Client: My target is a bacterial Imm33-like domain-containing protein, or possibly one domain of it: MTTDQRLIANRFSVDPVPPCEGAEIGVARNVRDDLWPVNGMRHPVTDGVAGWYIWAGETLSNASDFFVPLHVRHLREWCPVVFPYLALPPGWRFLLAPGYEDVWYDGDLLRPGIE

My starting binder is a nanobody: EVQLVESGGGLVQPGGSLRLSCAASGFSIFFANIYWVRQAPGKGLEWVSEISGPLFTLKYADSVEGRFTISRDNAKNTLYLQMNSLRPEDTAVYYCAKGNDNGGGDDDDFDSRGQGTLVTVSS

A model of the two together, with the target as the first chain:
Amino acid sequence: MTTDQRLIANRFSVDPVPPCEGAEIGVARNVRDDLWPVNGMRHPVTDGVAGWYIWAGETLSNASDFFVPLHVRHLREWCPVVFPYLALPPGWRFLLAPGYEDVWYDGDLLRPGIE
Amino acid sequence: EVQLVESGGGLVQPGGSLRLSCAASGFSIFFANIYWVRQAPGKGLEWVSEISGPLFTLKYADSVEGRFTISRDNAKNTLYLQMNSLRPEDTAVYYCAKGNDNGGGDDDDFDSRGQGTLVTVSS
């Protein structure tokens, strides 16, 4: 867990859940396009999956190829701005833009398939 | 290799219930749009239900809404379809499918689907 990830967890008073560097996350390719805001939502962690969905812009697409798997270690290259937030635990979300940060809890992210 | 294996089909009386399972391997259902389609005898494929996206968006064909419930268990890498209040017109081979834009009318190919599981609703 990086120093920045620890600082973010402390700022929002959460127990951090750092992702394994070799775990995969769902990331939209558009995070590389200098689009804002950059969004994250964390689902429960499972084996080999860190639970994150990360995308850019104001529109969340349902296209089957919108999110691609990416190992956490490669996210430093694709979208470094989100890296400090990756230790936020499941159920947490963020929205980032220049000079703007919103981070909040959304317990609906922990419901498996809305049974 | 990507594989999808459907199970849980069978013969059931009208008004009955069945629960279908789709075990996925070779990929994580976390990263994919996964959905159910069905093929009645002599008919084309009909989209049935889908669960997608970070907000667990649920969609159903009008013909099954209120009777069928889609769900998934990411830890088991398995998709489910709970079918209640079954009718003879629900008789079909049911498939789970991965990896394209959902919704009727799209030209997208299914990336993968299983061999299917037969559901027969008859007296």
């Amino acid at each position: 867990m990086t120093t920045d990830q620890r600082l973010i967890a402390n700022r929002f008073s959460v127990d951090p859940v750092p992702p394994c560097e070799g775990a995969e996350i769902g990331v939209a390719r558009n995070v590389r396009d200098d689009l804002w805001p950059v969004n994250g939502m964390r689902h429960p962690v499972t084996d080999g999956v860190a639970g994150w969905y990360i995308w850019a812009g104001e529109t969340l697409s349902n296209a089957s190829d919108f999110f691609v798997p990416l190992h956490v270690r490669h996210l430093r290259e694709w979208c470094p701005v989100v890296f400090p937030y990756l230790a936020l635990p499941p159920g947490w979300r963020f929205l980032l833009a220049p000079g703007y940060e919103d981070v909040w809890y959304d317990g609906d992210l922990l419901r498996p398939g809305i049974e | 290799e990507v594989q999808l294996v459907e199970s849980g089909g069978g013969l059931v009386q009208p008004g009955g219930s069945l629960r279908l399972s789709c075990a996925a391997s070779g990929f994580s259902i976390f990263f994919a749009n996964i959905y159910w389609v069905r093929q009645a005898p002599g008919k084309g494929l009909e989209w049935v239900s889908e669960i997608s996206g970070p907000l667990f968006t649920l969609k159903y064909a009008d013909s099954v809404e209120g009777r069928f419930t889609i769900s998934r268990d990411n830890a088991k890498n398995t998709l489910y379809l709970q079918m209640n209040s079954l009718r003879p017109e629900d008789t079909a081979v049911y498939y789970c499918a991965k990896g394209n834009d959902n919704g009727g009318g799209d030209d997208d190919d299914f990336d993968s689907r299983g061999q299917g599981t037969l559901v027969t609703v008859s007296s």

Where does it sit?

Consultant: On target strands carrying Met41, Tyr53, Trp55 and Phe67, bordered by loops bearing His43, Leu60, Asn62 and Ser64, and by the tail, Gly113 to Glu115. Numbering is sequential along each chain, with no antibody scheme. All structures and outcomes here are predictions, with no measurements behind them.

Client: In CDR2, Pro54 rests against the target's Met41, Tyr53, Trp55, Leu60 and Phe67, and its backbone hydrogen-bonds to His43. Estimate whether Pro54Leu improves, impairs or maintains binding.

Consultant: Likely impairs it severely. No reliable binding arrangement emerges, which suggests this hydrophobic patch needs proline's compact shape or rigid backbone.

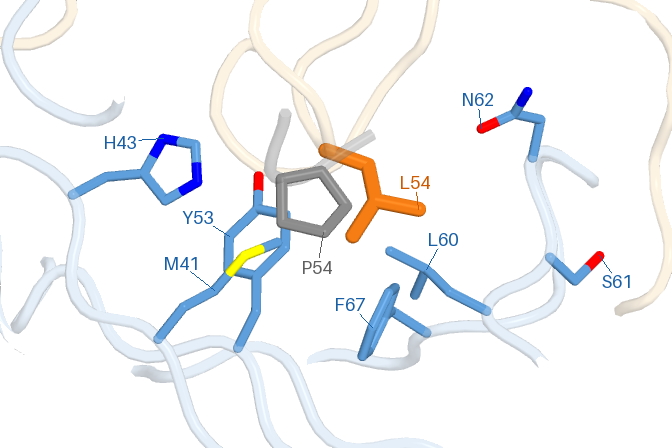
Pro54Leu, with the old side chain gray, the new one orange, and target residues including Met41, Tyr53 and Phe67 blue. Throughout, dashed lines are the polar contacts of just the one model drawn; a bond that most other predictions lack is treated as absent in the text.

Client: Binder Leu58 grazes target Ile114. Is binding enhanced by Leu58Ile?

Consultant: No, it is predicted to be greatly diminished, and the nanobody's placement becomes uncertain. So slight a contact doesn't explain that loss.

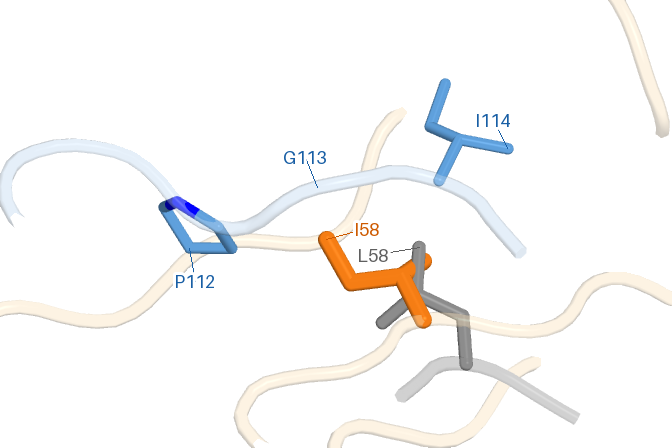
Leu58Ile beside target Pro112, Gly113 and Ile114.

Client: Should I expect Leu58Phe, at that same light contact, to leave binding intact or change it?

Consultant: Expect a change for the worse, though milder than with isoleucine. The complex is again unresolved; perhaps a ring fits poorly beside the target's tail.

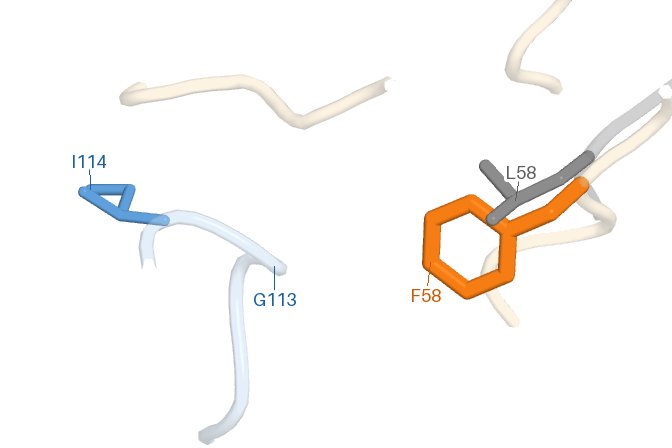
Leu58Phe near target Gly113 and Ile114.

Client: Binder Gly53 brushes target Tyr53, while binder Phe56 lies against the target's His43, Arg111, Pro112 and Ile114. Is binding impaired by Gly53Ala/Phe56Arg?

Consultant: Yes, it is predicted to be impaired, with no dependable structure. The new arginine might repel target Arg111, but either substitution could be responsible.

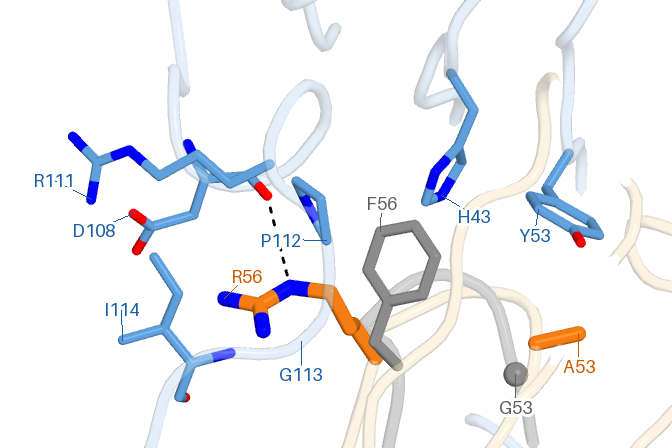
Gly53Ala/Phe56Arg with target His43, Tyr53, Arg111 and Ile114.

Client: Take that glycine alone, at the edge of target Tyr53. Would Gly53Pro be a stronger or weaker candidate?

Consultant: Stronger, by prediction, and it becomes the parent. Binder Pro53 and Phe56 now both press on target Tyr53, although some contacts go, including binder Asn33's hydrogen bond to target Asn62. Proline plausibly stiffens CDR2 while offering the aromatic ring a nonpolar surface.

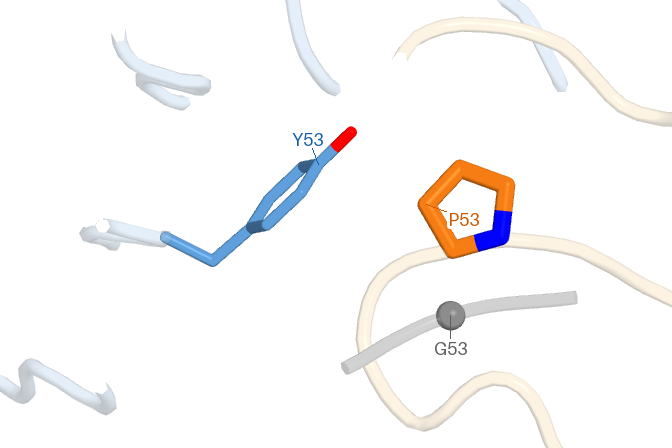
Gly53Pro beside target Tyr53.

Client: In this parent, Phe56 contacts target His43 and Tyr53. What is the expected affinity change for Phe56Thr?

Consultant: A predicted decrease. Threonine meets target Met41 instead, which binder Leu55 stops touching. Binder Asn33 regains its hydrogen bond, but that apparently cannot offset the lost packing.

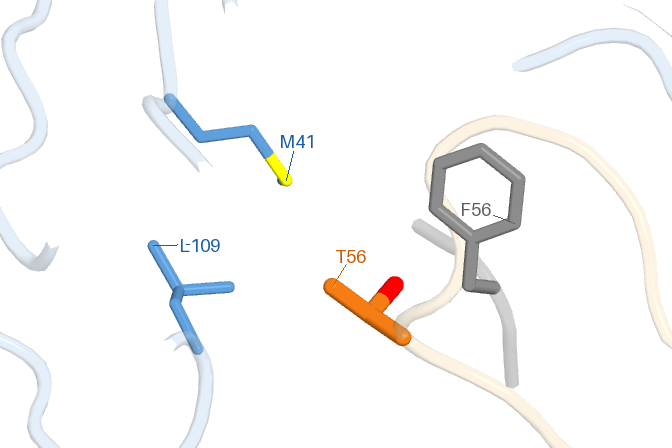
Phe56Thr near target Met41 and Leu109, with the old binder laid onto the new pose.

Client: In CDR1, Phe31 covers the target's Glu24, Ile25, Gly26, Val49 and Pro69. Estimate the effect of Phe31Tyr/Phe56Ile, which also replaces the ring against target His43 and Tyr53.

Consultant: It likely impairs binding badly, and no convincing complex forms. The added hydroxyl may be hard to bury, but its effect can't be separated from the isoleucine's.

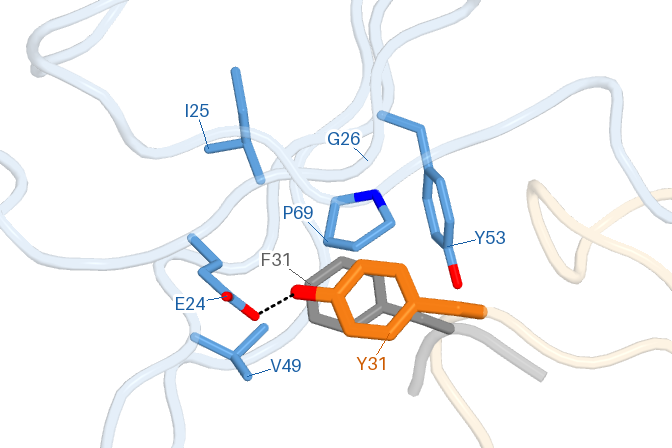
Phe31Tyr among target Glu24, Ile25, Gly26, Val49 and Pro69.

Client: Binder Pro54 sits on target Tyr53, Leu60 and Phe67, and binder Leu55 on target Met41 and Leu60. Is binding enhanced by Pro54Trp/Leu55Ile?

Consultant: No, modelled binding is sharply diminished, with no settled placement. Tryptophan probably overfills proline's space, in keeping with Pro54Leu, though Leu55Ile may contribute.

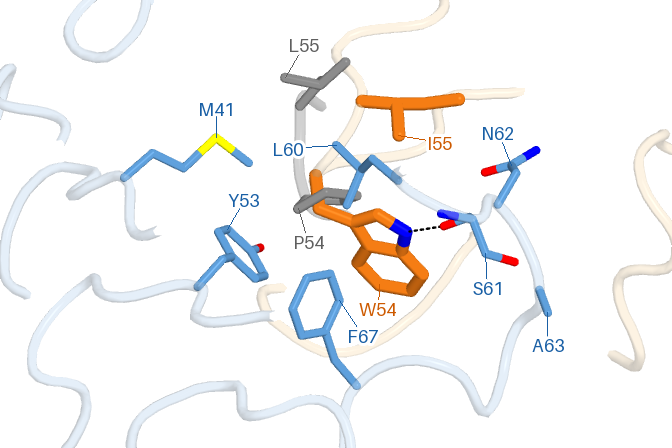
Pro54Trp/Leu55Ile with target Met41, Tyr53, Leu60 and Phe67.

Client: Phe31Gly/Phe56His replaces the rings on the target's Glu24 to Gly26 strand and beside its His43. Should I expect binding to stay intact or change?

Consultant: Expect a large change for the worse. There is no trustworthy structure to inspect. Glycine would leave that strand uncovered and could loosen CDR1, but the histidine may also cost something.

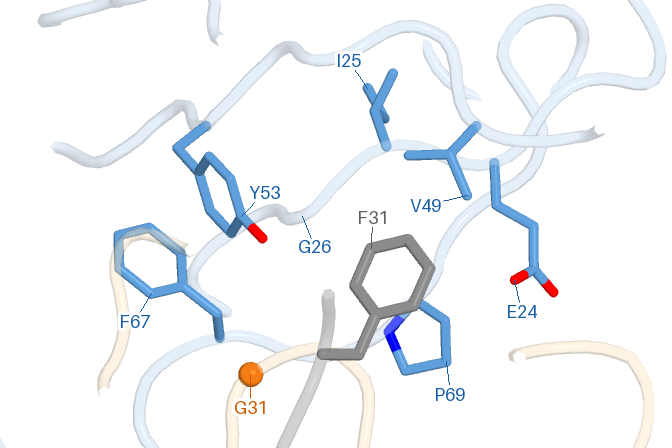
Phe31Gly with target Glu24, Ile25, Gly26, Val49 and Pro69.

Client: Ser28 in CDR1 only just reaches target Val49. Is binding impaired by Ser28Leu?

Consultant: Yes, heavily, according to the prediction. Leucine makes no more of Val49 than serine does. Binder Phe56 leaves target Tyr53, yet binder Asn33 and Arg72 gain hydrogen bonds, so the contacts don't account for such a drop.

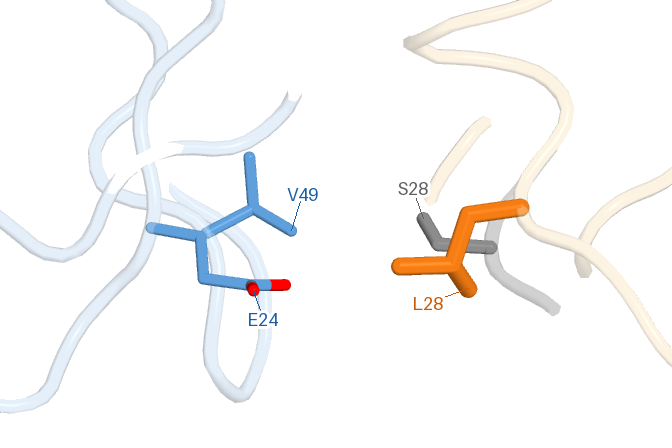
Ser28Leu near target Glu24 and Val49.

Client: The parent's Leu58 now leans on target Gly113. Would Leu58Tyr be a stronger or weaker candidate?

Consultant: Much weaker, as modelled. Tyrosine contacts target Glu115 instead, and binder Pro54 regains target Met41. Since isoleucine and phenylalanine also lose, leucine's particular shape seems to matter.

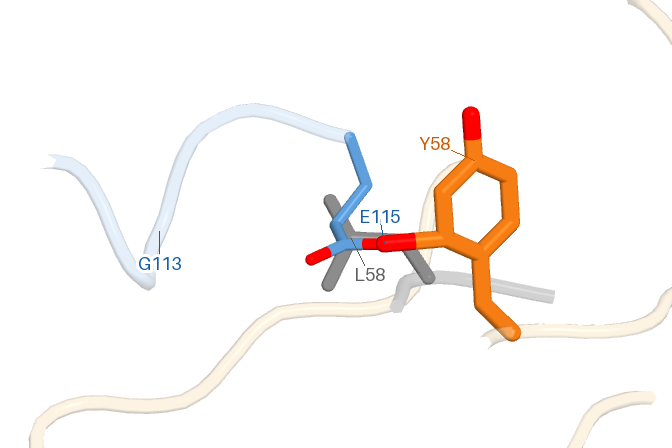
Leu58Tyr beside target Gly113 and Glu115.

Client: Ser52 in CDR2 has no consistent target contact. What affinity change is expected for Ser52Ile?

Consultant: A large predicted increase, so it joins Gly53Pro in the parent. Isoleucine only grazes target Asn62, but binder Asn33 recovers its hydrogen bond to that residue's backbone. In the framework, Arg19 forms a salt bridge with target Glu115, and Arg72 a backbone hydrogen bond with target Gly113. The benefit looks indirect, perhaps from bracing CDR2.

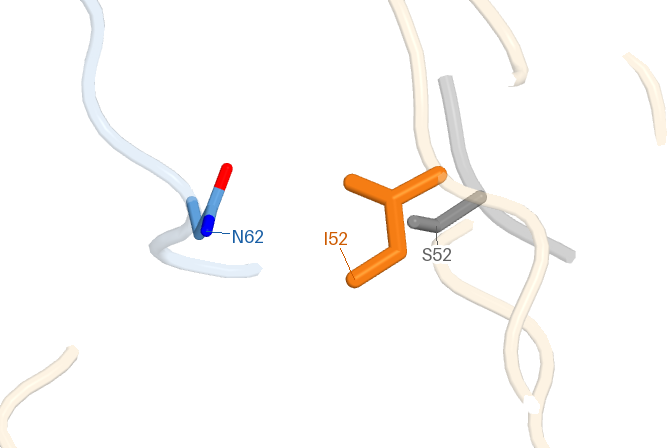
Ser52Ile beside target Asn62.

Client: With that isoleucine just skimming target Asn62, estimate whether Ile52Asn improves, impairs or maintains binding.

Consultant: Likely impairs it greatly. Asparagine also skims Asn62, and binder Phe56 gains target Ile114, but the salt bridge disappears, as does binder Leu58's contact with target Gly113. Serine and asparagine both trail isoleucine, suggesting that nonpolar bulk helps here.

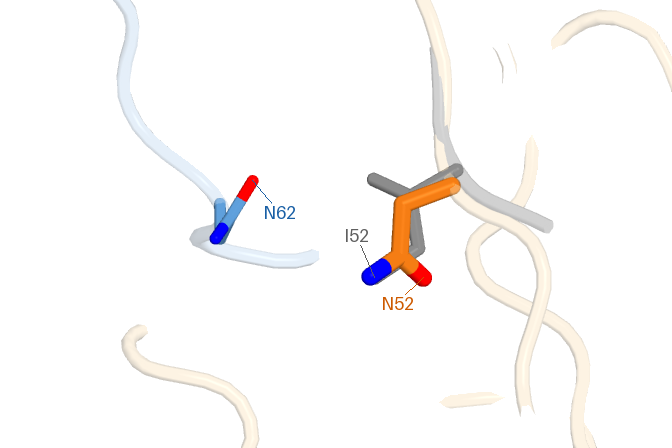
Ile52Asn beside target Asn62.

Client: Binder Phe30 nestles among target His43, Val49, Gly51 and Tyr53, with a backbone hydrogen bond to the last. Binder Pro54 still occupies its hydrophobic patch. Is binding enhanced by Phe30Tyr/Pro54Tyr?

Consultant: No, computed binding is much diminished, and the complex is ill-defined. Losing the proline could be enough, so this says little about tyrosine at binder position 30.

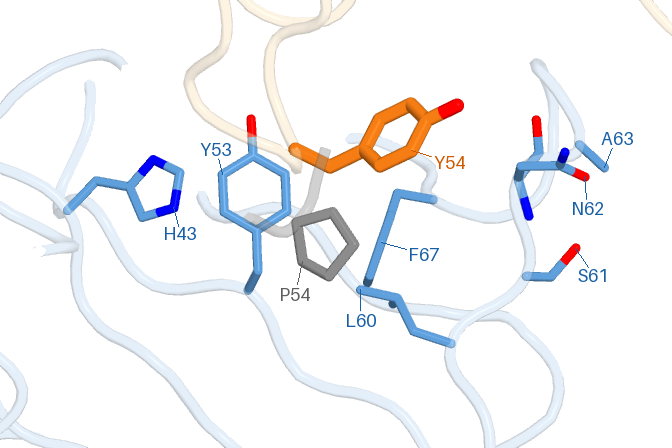
Pro54Tyr with target His43, Tyr53, Leu60 and Phe67.

Client: Pro54Gln/Gly104Asn alters that same proline and a CDR3 glycine lightly touching target Asp65. Should I expect binding to hold or change?

Consultant: Expect it to change, much for the worse, with no clear placement. A polar, flexible glutamine probably suits the patch poorly, although the CDR3 substitution isn't tested alone.

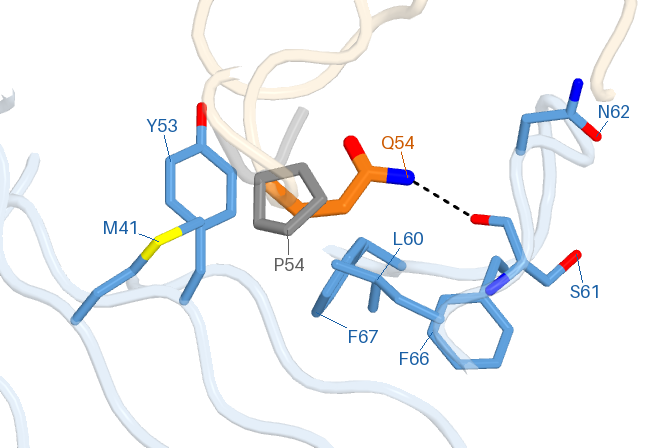
Pro54Gln with target Met41, Tyr53, Leu60 and Phe67.

Client: Is binding impaired by Phe30Pro, replacing the ring against target His43, Val49, Gly51 and Tyr53?

Consultant: Yes, the prediction is weaker binding. Proline keeps the backbone hydrogen bond to target Tyr53 but none of that packing, and binder Arg19 and Arg72 lose their links to the tail. Other binder residues gain contacts, apparently too little to replace the aromatic ring.

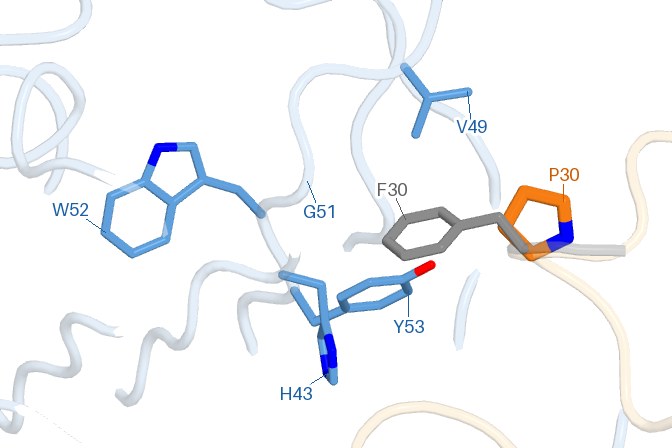
Phe30Pro among target His43, Val49, Gly51, Trp52 and Tyr53.

Client: Ile34 in CDR1 makes no lasting target contact, while binder Phe56 still meets target His43 and Tyr53. Would Ile34Met/Phe56Pro be a stronger or weaker candidate?

Consultant: Stronger, the prediction suggests, and both substitutions are kept. Met34 likewise has no stable contact, while Pro56 settles on target Ile114. Binder Phe30, Ile52 and Pro53 gain packing against target Trp52, Asn62 and Phe67, respectively. The salt bridge goes, along with binder Leu58's contact and binder Asn100's hydrogen bond to target Ser64. Proline may fix a favorable loop shape, or methionine may adjust the nanobody's interior; neither can take sole credit.

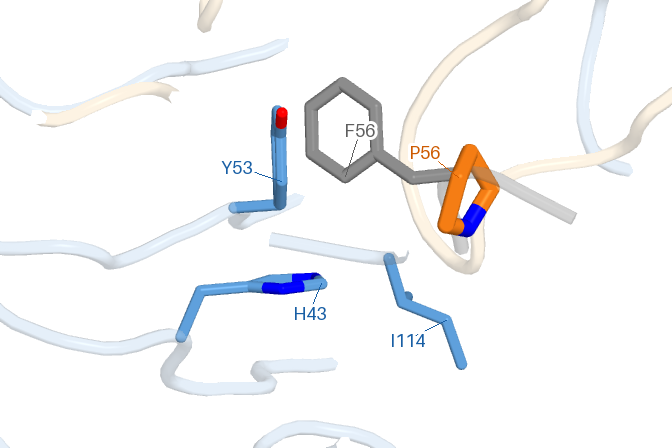
Phe56Pro with target His43, Tyr53 and Ile114.

Client: Which variant ranks best overall?

Consultant: Ile34Met/Ser52Ile/Gly53Pro/Phe56Pro, predicted to bind far better than the start, with a confidently modelled interface: EVQLVESGGGLVQPGGSLRLSCAASGFSIFFANMYWVRQAPGKGLEWVSEIIPPLPTLKYADSVEGRFTISRDNAKNTLYLQMNSLRPEDTAVYYCAKGNDNGGGDDDDFDSRGQGTLVTVSS

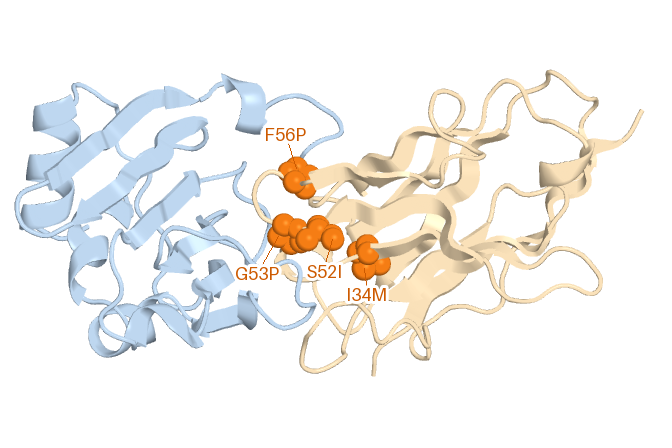
The final complex, with the target pale blue, the binder pale orange and side chains that differ from the start as orange spheres.

Client: What does this target want from a binder?

Consultant: The predictions favor a compact, nonpolar and probably rigid CDR2 over the target's Met41, Tyr53, Trp55, Leu60 and Phe67. Binder Pro54 is central, and every variant replacing it fares far worse. Proline at binder position 53 extends that packing, and isoleucine at 52 beats the polar residues tried. At 56, phenylalanine beats threonine, while proline does well in company with Met34.

In CDR1, the favored design keeps Phe30 against target His43 and Tyr53, and Phe31 across the target's Glu24 to Gly26 strand, though Phe31 is only varied alongside another substitution. Around them, binder Asn33 hydrogen-bonds to target Asn62 and Ser64, and framework Arg72 and Asn74 to the target's tail.

The predictions argue against larger side chains at binder position 54, removing either CDR1 ring, leucine at 28, and isoleucine or aromatic residues in place of Leu58. Even where a binder residue hardly touches this target, they favor particular side chains over simply adding hydrophobic bulk.